Mutations in a nanobody against a bacterial carboxymuconolactone decarboxylase-like domain-containing protein

Target sequence: MPDITSTERRAIGATIRKEVLGTSHTQRNADPHLFDAVFLEFTEDFCWGNIWSRPGLTRSTRSMLNLAMLASLGRWHEFEVHTRGAVNNGVTEEEIAEVLLQAGVYAGIPVAAEALRRAKAVVLELKAKANA

Starting nanobody, numbered sequentially along the chain: QVQLQESGGGLVQAGGSLRLSCAASGNTSNIYMSGWYRQAPGKEREFVASIMDSGSTFYADSVKGRFTISRDNAKNTVYLQMNSLKPEDTAVYYCAVRSTGPDSKYKIYYYWGQGTQVTVSS

Modelled complex:
């Protein structure tokens, strides 16, 4: 029996990516540039289809891990994308605060300061949209 | 430790419908994903559709809009409703499940059924 193919992992990954990050972020172009296409193929297969599909951690836990890692690496665009994803995935503001405090202890207080500021901006933006 | 039995295959005219069933027995409580795969003579086995324990469903592009996967948890059974069948859908259809171990989600186990023939005549 062949192992699960890249075709299946990509189908699973495309769906999980939309479910975690939200439909507006994940809208696909009908005719993507090569760089976008190769990156999407790579991440839908190896990230979303292979890792996010595993039952060992919940999606909310995986989102919280990403917040800590992205903040600690200074990857602020991706941090904001995954903050929106975390809220979409059911991570609470209290849980976000706990994650970023944890990251601050191990990666440096300035990491927590920047991450909390950016997460606050995202959360307030999402609340404003929900009330509009 | 999971046994799968497919049923519902057969001969059908193009444009027709069939519903495949995959009944799981044994240690089924840790199944987190179930799916359908197919293999035509001389071709590689290909993904058709799958469903997670969360209810999320996934489809190959070739079957989207025509096939629907669903699950009945009370019967431990996964279904594939196949509508608007085409001759190119002719294949042996296999059910497969992914399961974790009894006390650990680290180990992933794959179980496969024996397959059921679907033949679509023009």
């Amino acid at each position: 029996m062949p192992d699960i193919t890249s075709t299946e992992r990509r189908a699973i990954g495309a769906t999980i990516r939309k479910e975690v990050l939200g439909t507006s972020h994940t809208q696909r172009n009908a005719d993507p540039h090569l760089f976008d296409a190769v990156f999407l193929e790579f991440t839908e297969d190896f990230c979303w289809g292979n890792i996010w599909s595993r039952p060992g951690l919940t999606r909310s836990t995986r989102s919280m891990l990403n917040l800590a890692m992205l903040a600690s690496l200074g990857r602020w665009h991706e941090f904001e994308v995954h903050t929106r994803g975390a809220v979409n995935n059911g991570v609470t503001e209290e849980e976000i605060a706990e994650v970023l405090l944890q990251a601050g202890v191990y990666a440096g207080i300035p990491v927590a300061a920047e991450a909390l500021r950016r997460a606050k901006a995202v959360v307030l933006e999402l609340k404003a949209k929900a009330n509009a | 430790q999971v046994q799968l039995q497919e049923s519902g295959g057969g001969l059908v005219q193009a444009g027709g419908s069939l519903r495949l069933s995959c009944a799981a027995s044994g240690n089924t409580s840790n199944i987190y994903m179930s799916g359908w795969y197919r293999q035509a003579p001389g071709k590689e086995r290909e993904f058709v559709a799958s469903i997670m324990d969360s209810g999320s469903t996934f489809y190959a592009d070739s079957v989207k809009g025509r096939f629907t996967i669903s699950r009945d948890n009370a019967k431990n059974t996964v279904y594939l409703q196949m509508n608007s069948l085409k001759p190119e859908d002719t294949a042996v259809y296999y059910c497969a499940v992914r399961s974790t171990g009894p006390d650990s989600k680290y180990k992933i186990y794959y179980y496969w059924g024996q397959g059921t023939q679907v033949t679509v005549s023009s």

All structures and binding effects here are computed rather than measured, and may be mistaken.

Introduced together into CDR2 of the binder, T to Y at position 57 and F to W at position 58 give a predicted affinity far below that of the starting design. The original F58 lies against target A11, I12, T15 and I16, while T57 only grazes T15. The mutant cannot be placed reliably on the target. Larger rings may crowd this helical face, but neither mutation can be blamed alone.

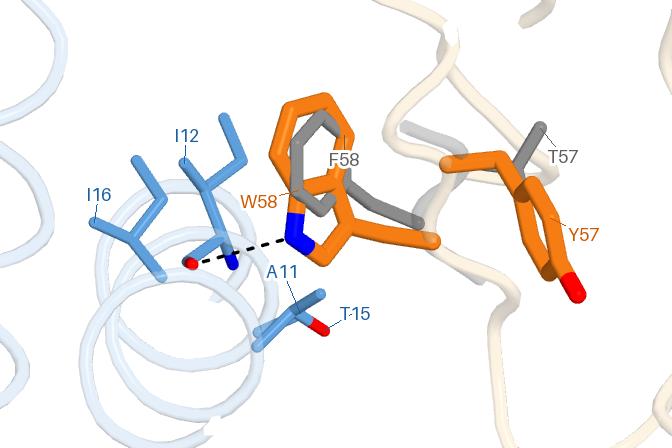
Binder positions 57 (T to Y) and 58 (F to W) with target A11, I12, T15 and I16, showing old side chains in gray, new ones in orange and target residues in blue. These views use one predicted model apiece and draw its polar contacts as dashes; some don't hold up in repeat predictions, and the text doesn't count them.

Y to V at position 32 yields a binder predicted to grip the target far less firmly than the starting design. Y32, in CDR1, rests on target P55, and with valine no dependable complex emerges. Aromatic rings pair well with proline, and a short, branched side chain probably cannot supply that surface.

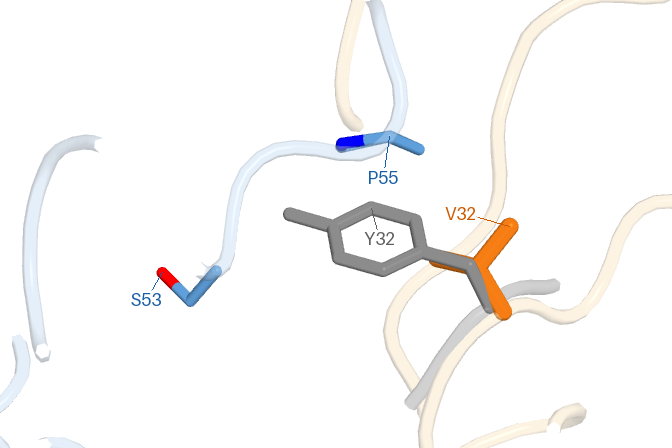
Y to V at binder position 32, with target S53 and P55.

Grafting Y to L at position 106 onto the starting design improves its predicted grip, and this design becomes the current lead. The CDR3 residue hydrogen-bonds to target R54 through its backbone both before and after. That bond needs no tyrosine ring, but the contacts do not explain the gain.

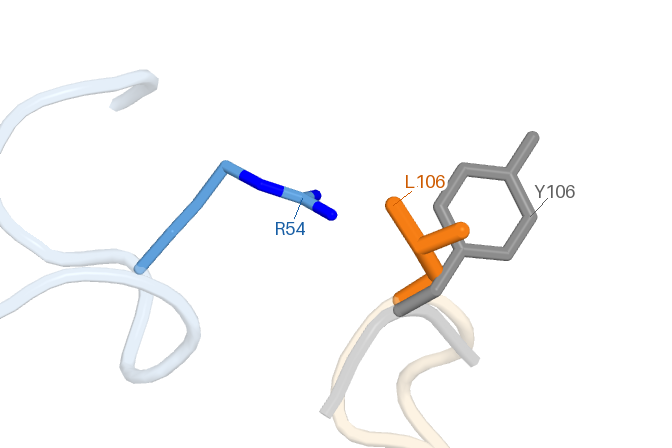
Y to L at binder position 106, with target R54.

Introduced into the current lead, T to I at position 57 gives an expected affinity that is about the same, and is not kept. Both residues merely brush target T15, so the threonine hydroxyl seems to contribute little.

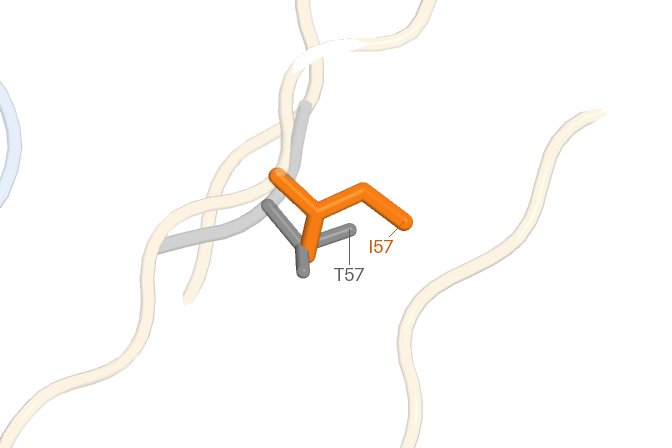
T to I at binder position 57, with no target residue near enough to draw.

F to A at position 58 yields a binder that, compared to the current lead, is predicted to grip more firmly, and it takes over as lead. Alanine still touches target A11 and I12 but gives up T15, while the binder's M52 gains contact with I12, T15 and I16. Removing the ring plausibly lets this flexible, nonpolar methionine settle against the helix.

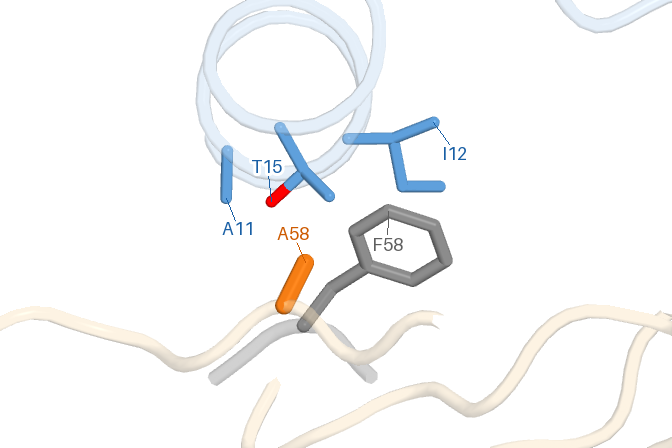
F to A at binder position 58, with target A11, I12 and T15.

Grafting I to H at position 108 onto the current lead leaves its modelled grip essentially unchanged, and the lead stands. Histidine sits against target P55 as isoleucine does, although the backbone bond from binder L106 to target R54 disappears. That bond may therefore be dispensable.

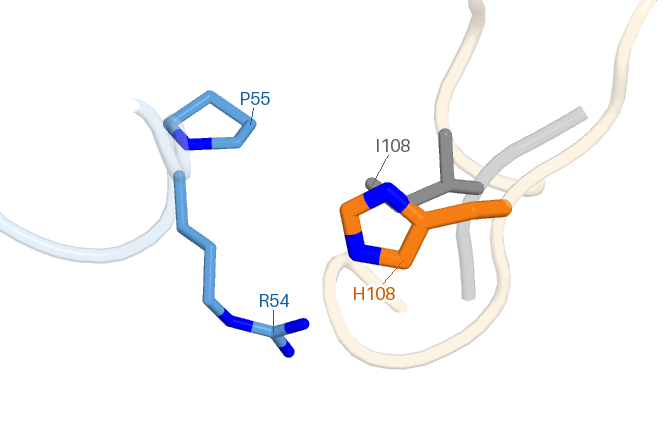
I to H at binder position 108, with target R54 and P55.

Introduced together, Y to W at position 32 and S to I at position 56 lower the predicted affinity and are discarded. Tryptophan extends from target P55 to S53 and R54, while isoleucine replaces a hydrogen bond to target E19 with packing on T15 and E19. Binder M52 reaches target S53 but leaves I12 and T15, and binder T57 loses the backbone bond it makes to T15 in the current lead. The disturbed CDR2 may outweigh the broader contact of tryptophan, though the two effects are not separated.

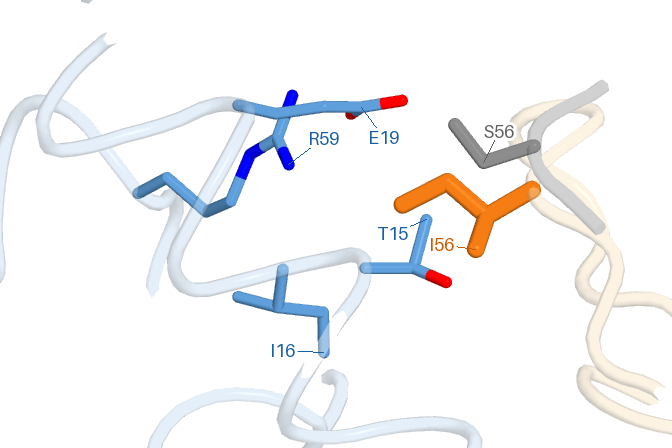
S to I at binder position 56, with target T15, I16, E19 and R59.

T to A at position 57 with A to F at position 58 yields a binder expected to hold less firmly than the current lead, which is retained. The restored ring regains target T15, and binder S50 gains a hydrogen bond to target E8. However, position 57 loses its backbone bond to T15, and binder M52 loses I12, T15 and I16. This fits the idea that the ring excludes the methionine, although the mutation at 57 may also contribute.

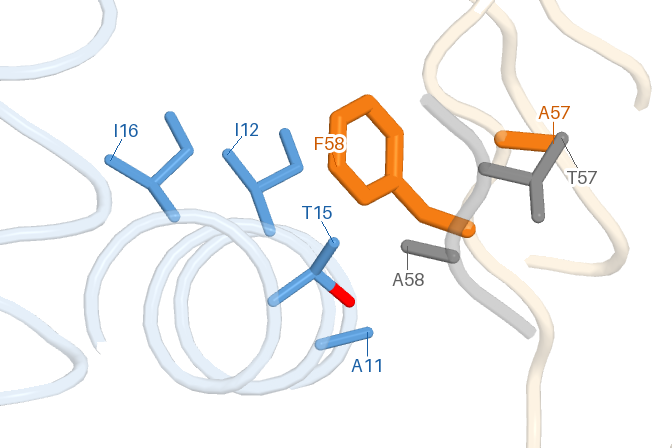
T to A at binder position 57 and A to F at 58, with target A11, I12, T15 and I16.

Grafting S to V at position 56 onto the current lead greatly loosens its predicted grip, and serine stays. Valine touches target T15 but cannot donate serine's hydrogen bond to the E19 carboxylate, and binder M52 parts from T15 and I16. As the isoleucine design also suggests, a small polar residue here probably helps keep CDR2 seated.

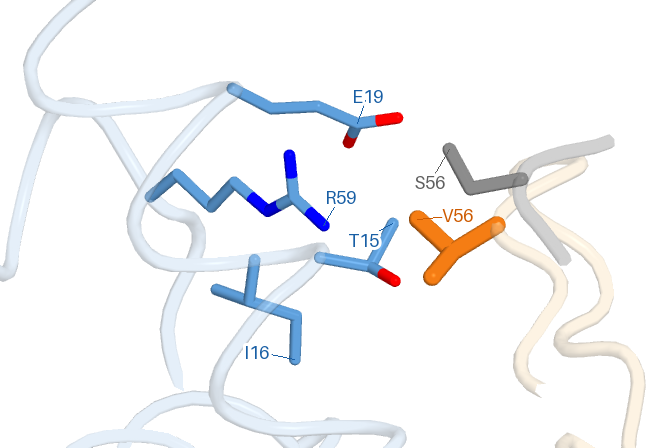
S to V at binder position 56, with target T15, I16, E19 and R59.

Introduced into the binder, Y to M at position 32 reduces the computed affinity and is not adopted. Methionine maintains the contact with target P55, which binder K105 now also touches. A flexible chain seems a poorer partner for proline than the flat tyrosine ring.

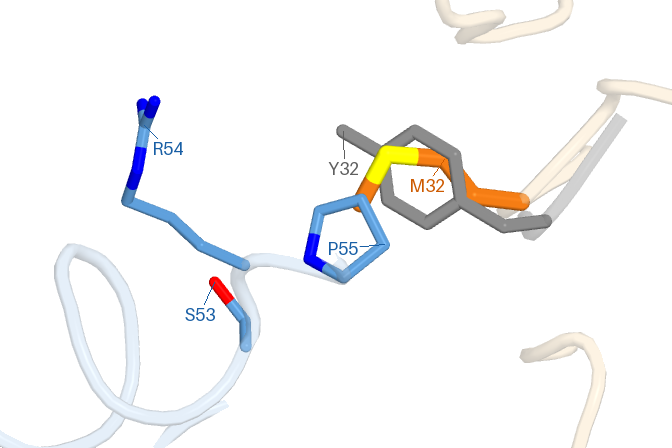
Y to M at binder position 32, with target S53, R54 and P55.

S to G at position 54 with Y to S at position 110 yields a binder predicted to grip more firmly than the current lead, and both mutations are carried forward. Position 54, in CDR2, has no lasting target contact in either form, and position 110, in CDR3, gives up its contact with target I4. The contacts do not account for the improvement, and neither mutation can be credited alone.

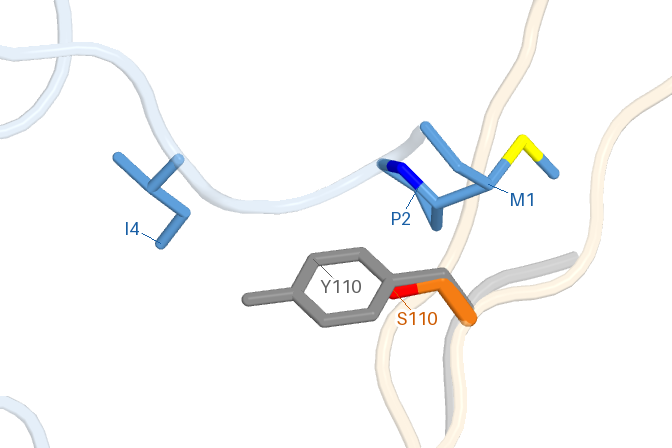
Y to S at binder position 110, with target M1, P2 and I4.

Grafting T to I at position 57 onto this new lead leaves the expected grip much as it is, so threonine remains. The bond to target T15 survives, as suits one made by the backbone. Binder S56 gains a hydrogen bond to target R59, without evident benefit.

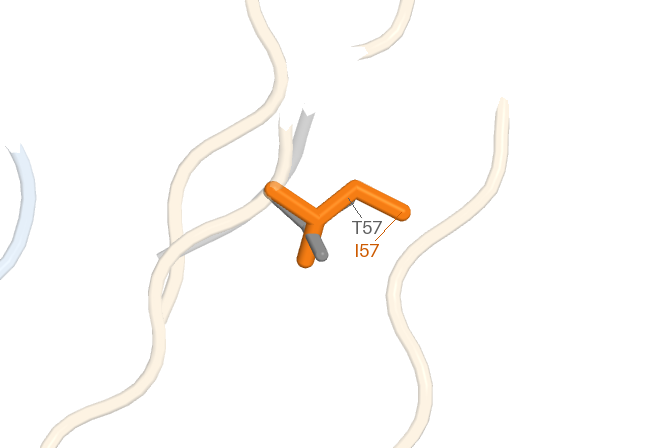
T to I at binder position 57, with no target residue within drawing range.

Introduced together, Y to M at position 32 and R to K at position 98 compromise the predicted affinity, and neither is kept. Methionine again meets target P55, while position 98, in CDR3, trades packing on target I4 for a salt bridge with E8. Binder Y37 and R45 pick up I4, and binder K105 gains P55 as T100 loses it. Since methionine at 32 is unfavorable by itself in an earlier design, the effect of lysine is uncertain.

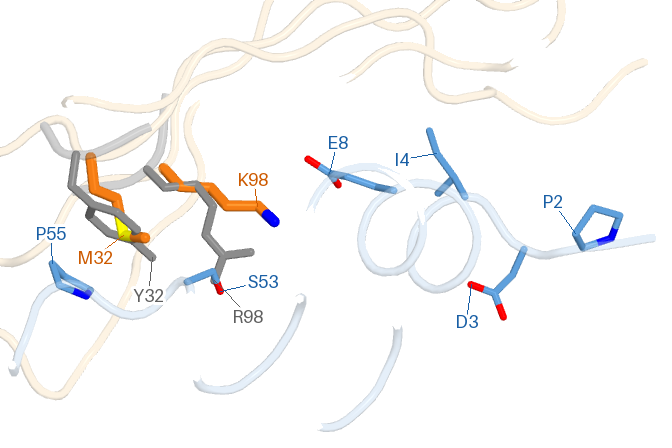
Y to M at binder position 32 and R to K at 98, with target P2, D3, I4, E8, S53 and P55.

G to S at position 101 yields a binder modelled to hold about as firmly as the current lead, which stays in place. Neither residue makes a persistent target contact, and CDR3 apparently tolerates a small side chain here.

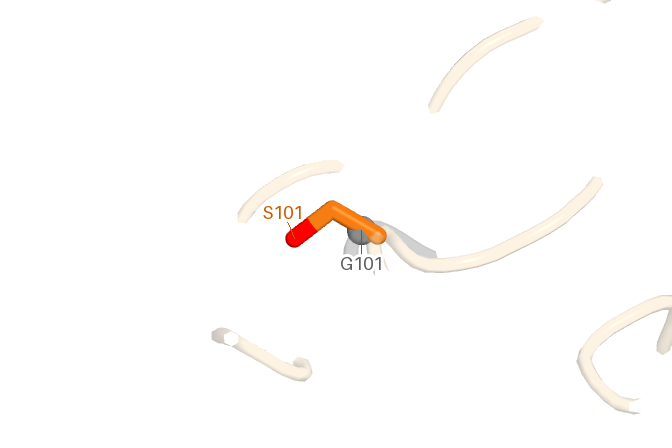
G to S at binder position 101, with no target residue near enough to draw.

Grafting T to I at position 57 and D to W at position 103 onto the current lead makes little difference to its predicted grip, and the pair is set aside. Isoleucine again preserves the backbone bond to target T15, and binder S56 again reaches target R59. Position 103, in CDR3, stays clear of the target, which probably explains why so large a chemical change matters so little.

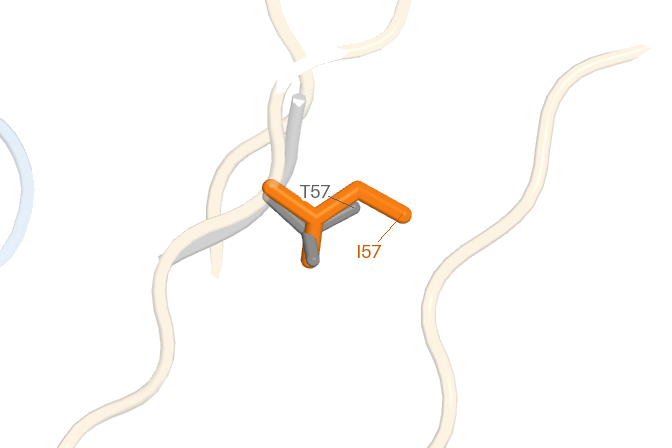
T to I at binder position 57, with no target residue close enough to show.

Introduced into the binder, S to A at position 99 roughly conserves the predicted affinity and is not carried forward. This CDR3 position has no stable target contact with or without its hydroxyl.

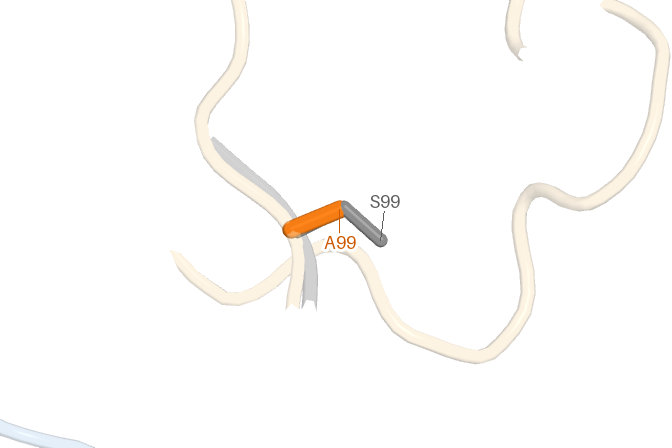
S to A at binder position 99, with no target residue within drawing range.

Y to R at position 32 with S to R at position 110 yields a binder expected to grip less firmly than the current lead, and both mutations are dropped. R32 still contacts target P55, and R110 forms a salt bridge with target E8. The new charge pair may not repay the loss of the ring, though neither arginine is tested alone.

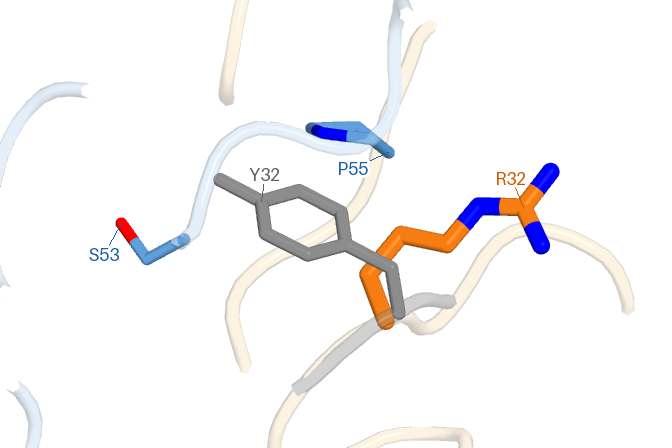
Y to R at binder position 32, with target S53 and P55.

Grafting S to E at position 50 onto the current lead sharply loosens its predicted grip, and the mutation is rejected. This CDR2 serine lies at the fringe of target E8 and I12. Glutamate presses against I12, and binder R45 gains a hydrogen bond to the backbone of target P2. A carboxylate beside nonpolar I12 and near acidic E8 probably suffers both poor solvation and repulsion.

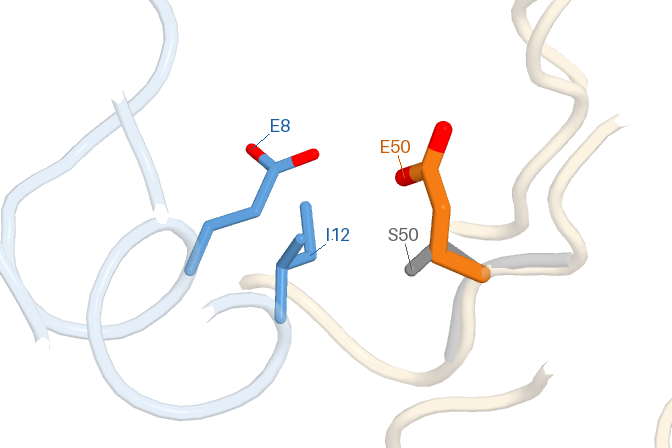
S to E at binder position 50, with target E8 and I12.

The best design overall carries S to G at position 54, F to A at position 58, Y to L at position 106 and Y to S at position 110. It is predicted to bind far better than the starting nanobody, with a confidently modelled interface.

Final sequence: QVQLQESGGGLVQAGGSLRLSCAASGNTSNIYMSGWYRQAPGKEREFVASIMDGGSTAYADSVKGRFTISRDNAKNTVYLQMNSLKPEDTAVYYCAVRSTGPDSKLKIYSYWGQGTQVTVSS

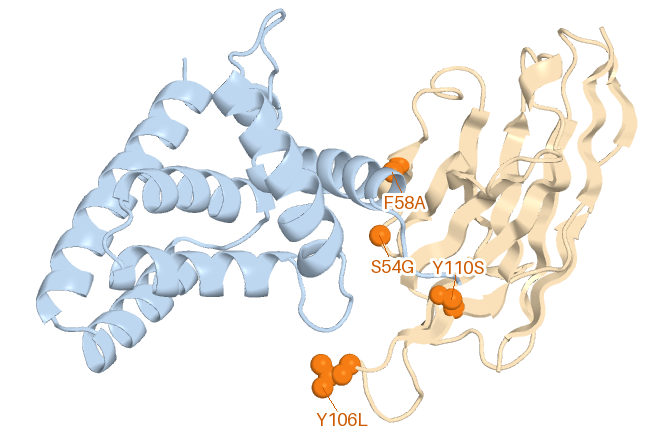
The final complex, with the target in pale blue, the binder in pale orange and side chains that differ from the start as orange spheres.

Along the target helix, the predictions favor nonpolar cover for A11, I12, T15 and I16, shared among binder M33, F47, M52 and a small A58 that appears to leave room for M52. The flanking acidic residues take hydroxyl partners, with binder Y37 bonding to target E8 and binder S56 to target E19, while the backbone of binder position 57 bonds to T15. At target P55, tyrosine is the preferred residue at binder position 32, accompanied by T100 and I108. Binder R98 and W112 cover target I4 and M1, respectively.

The predictions also favor leucine over tyrosine at binder position 106, and G54 with S110 as a pair, for reasons the contacts leave open. They tolerate the mutations tried at 99, 101, 103 and 108, as well as isoleucine at 57. They argue against a bulky ring at 58, a branched nonpolar residue at 56, glutamate at 50 and replacing Y32, and designs that add a salt bridge to target E8 while giving up that tyrosine still fall behind.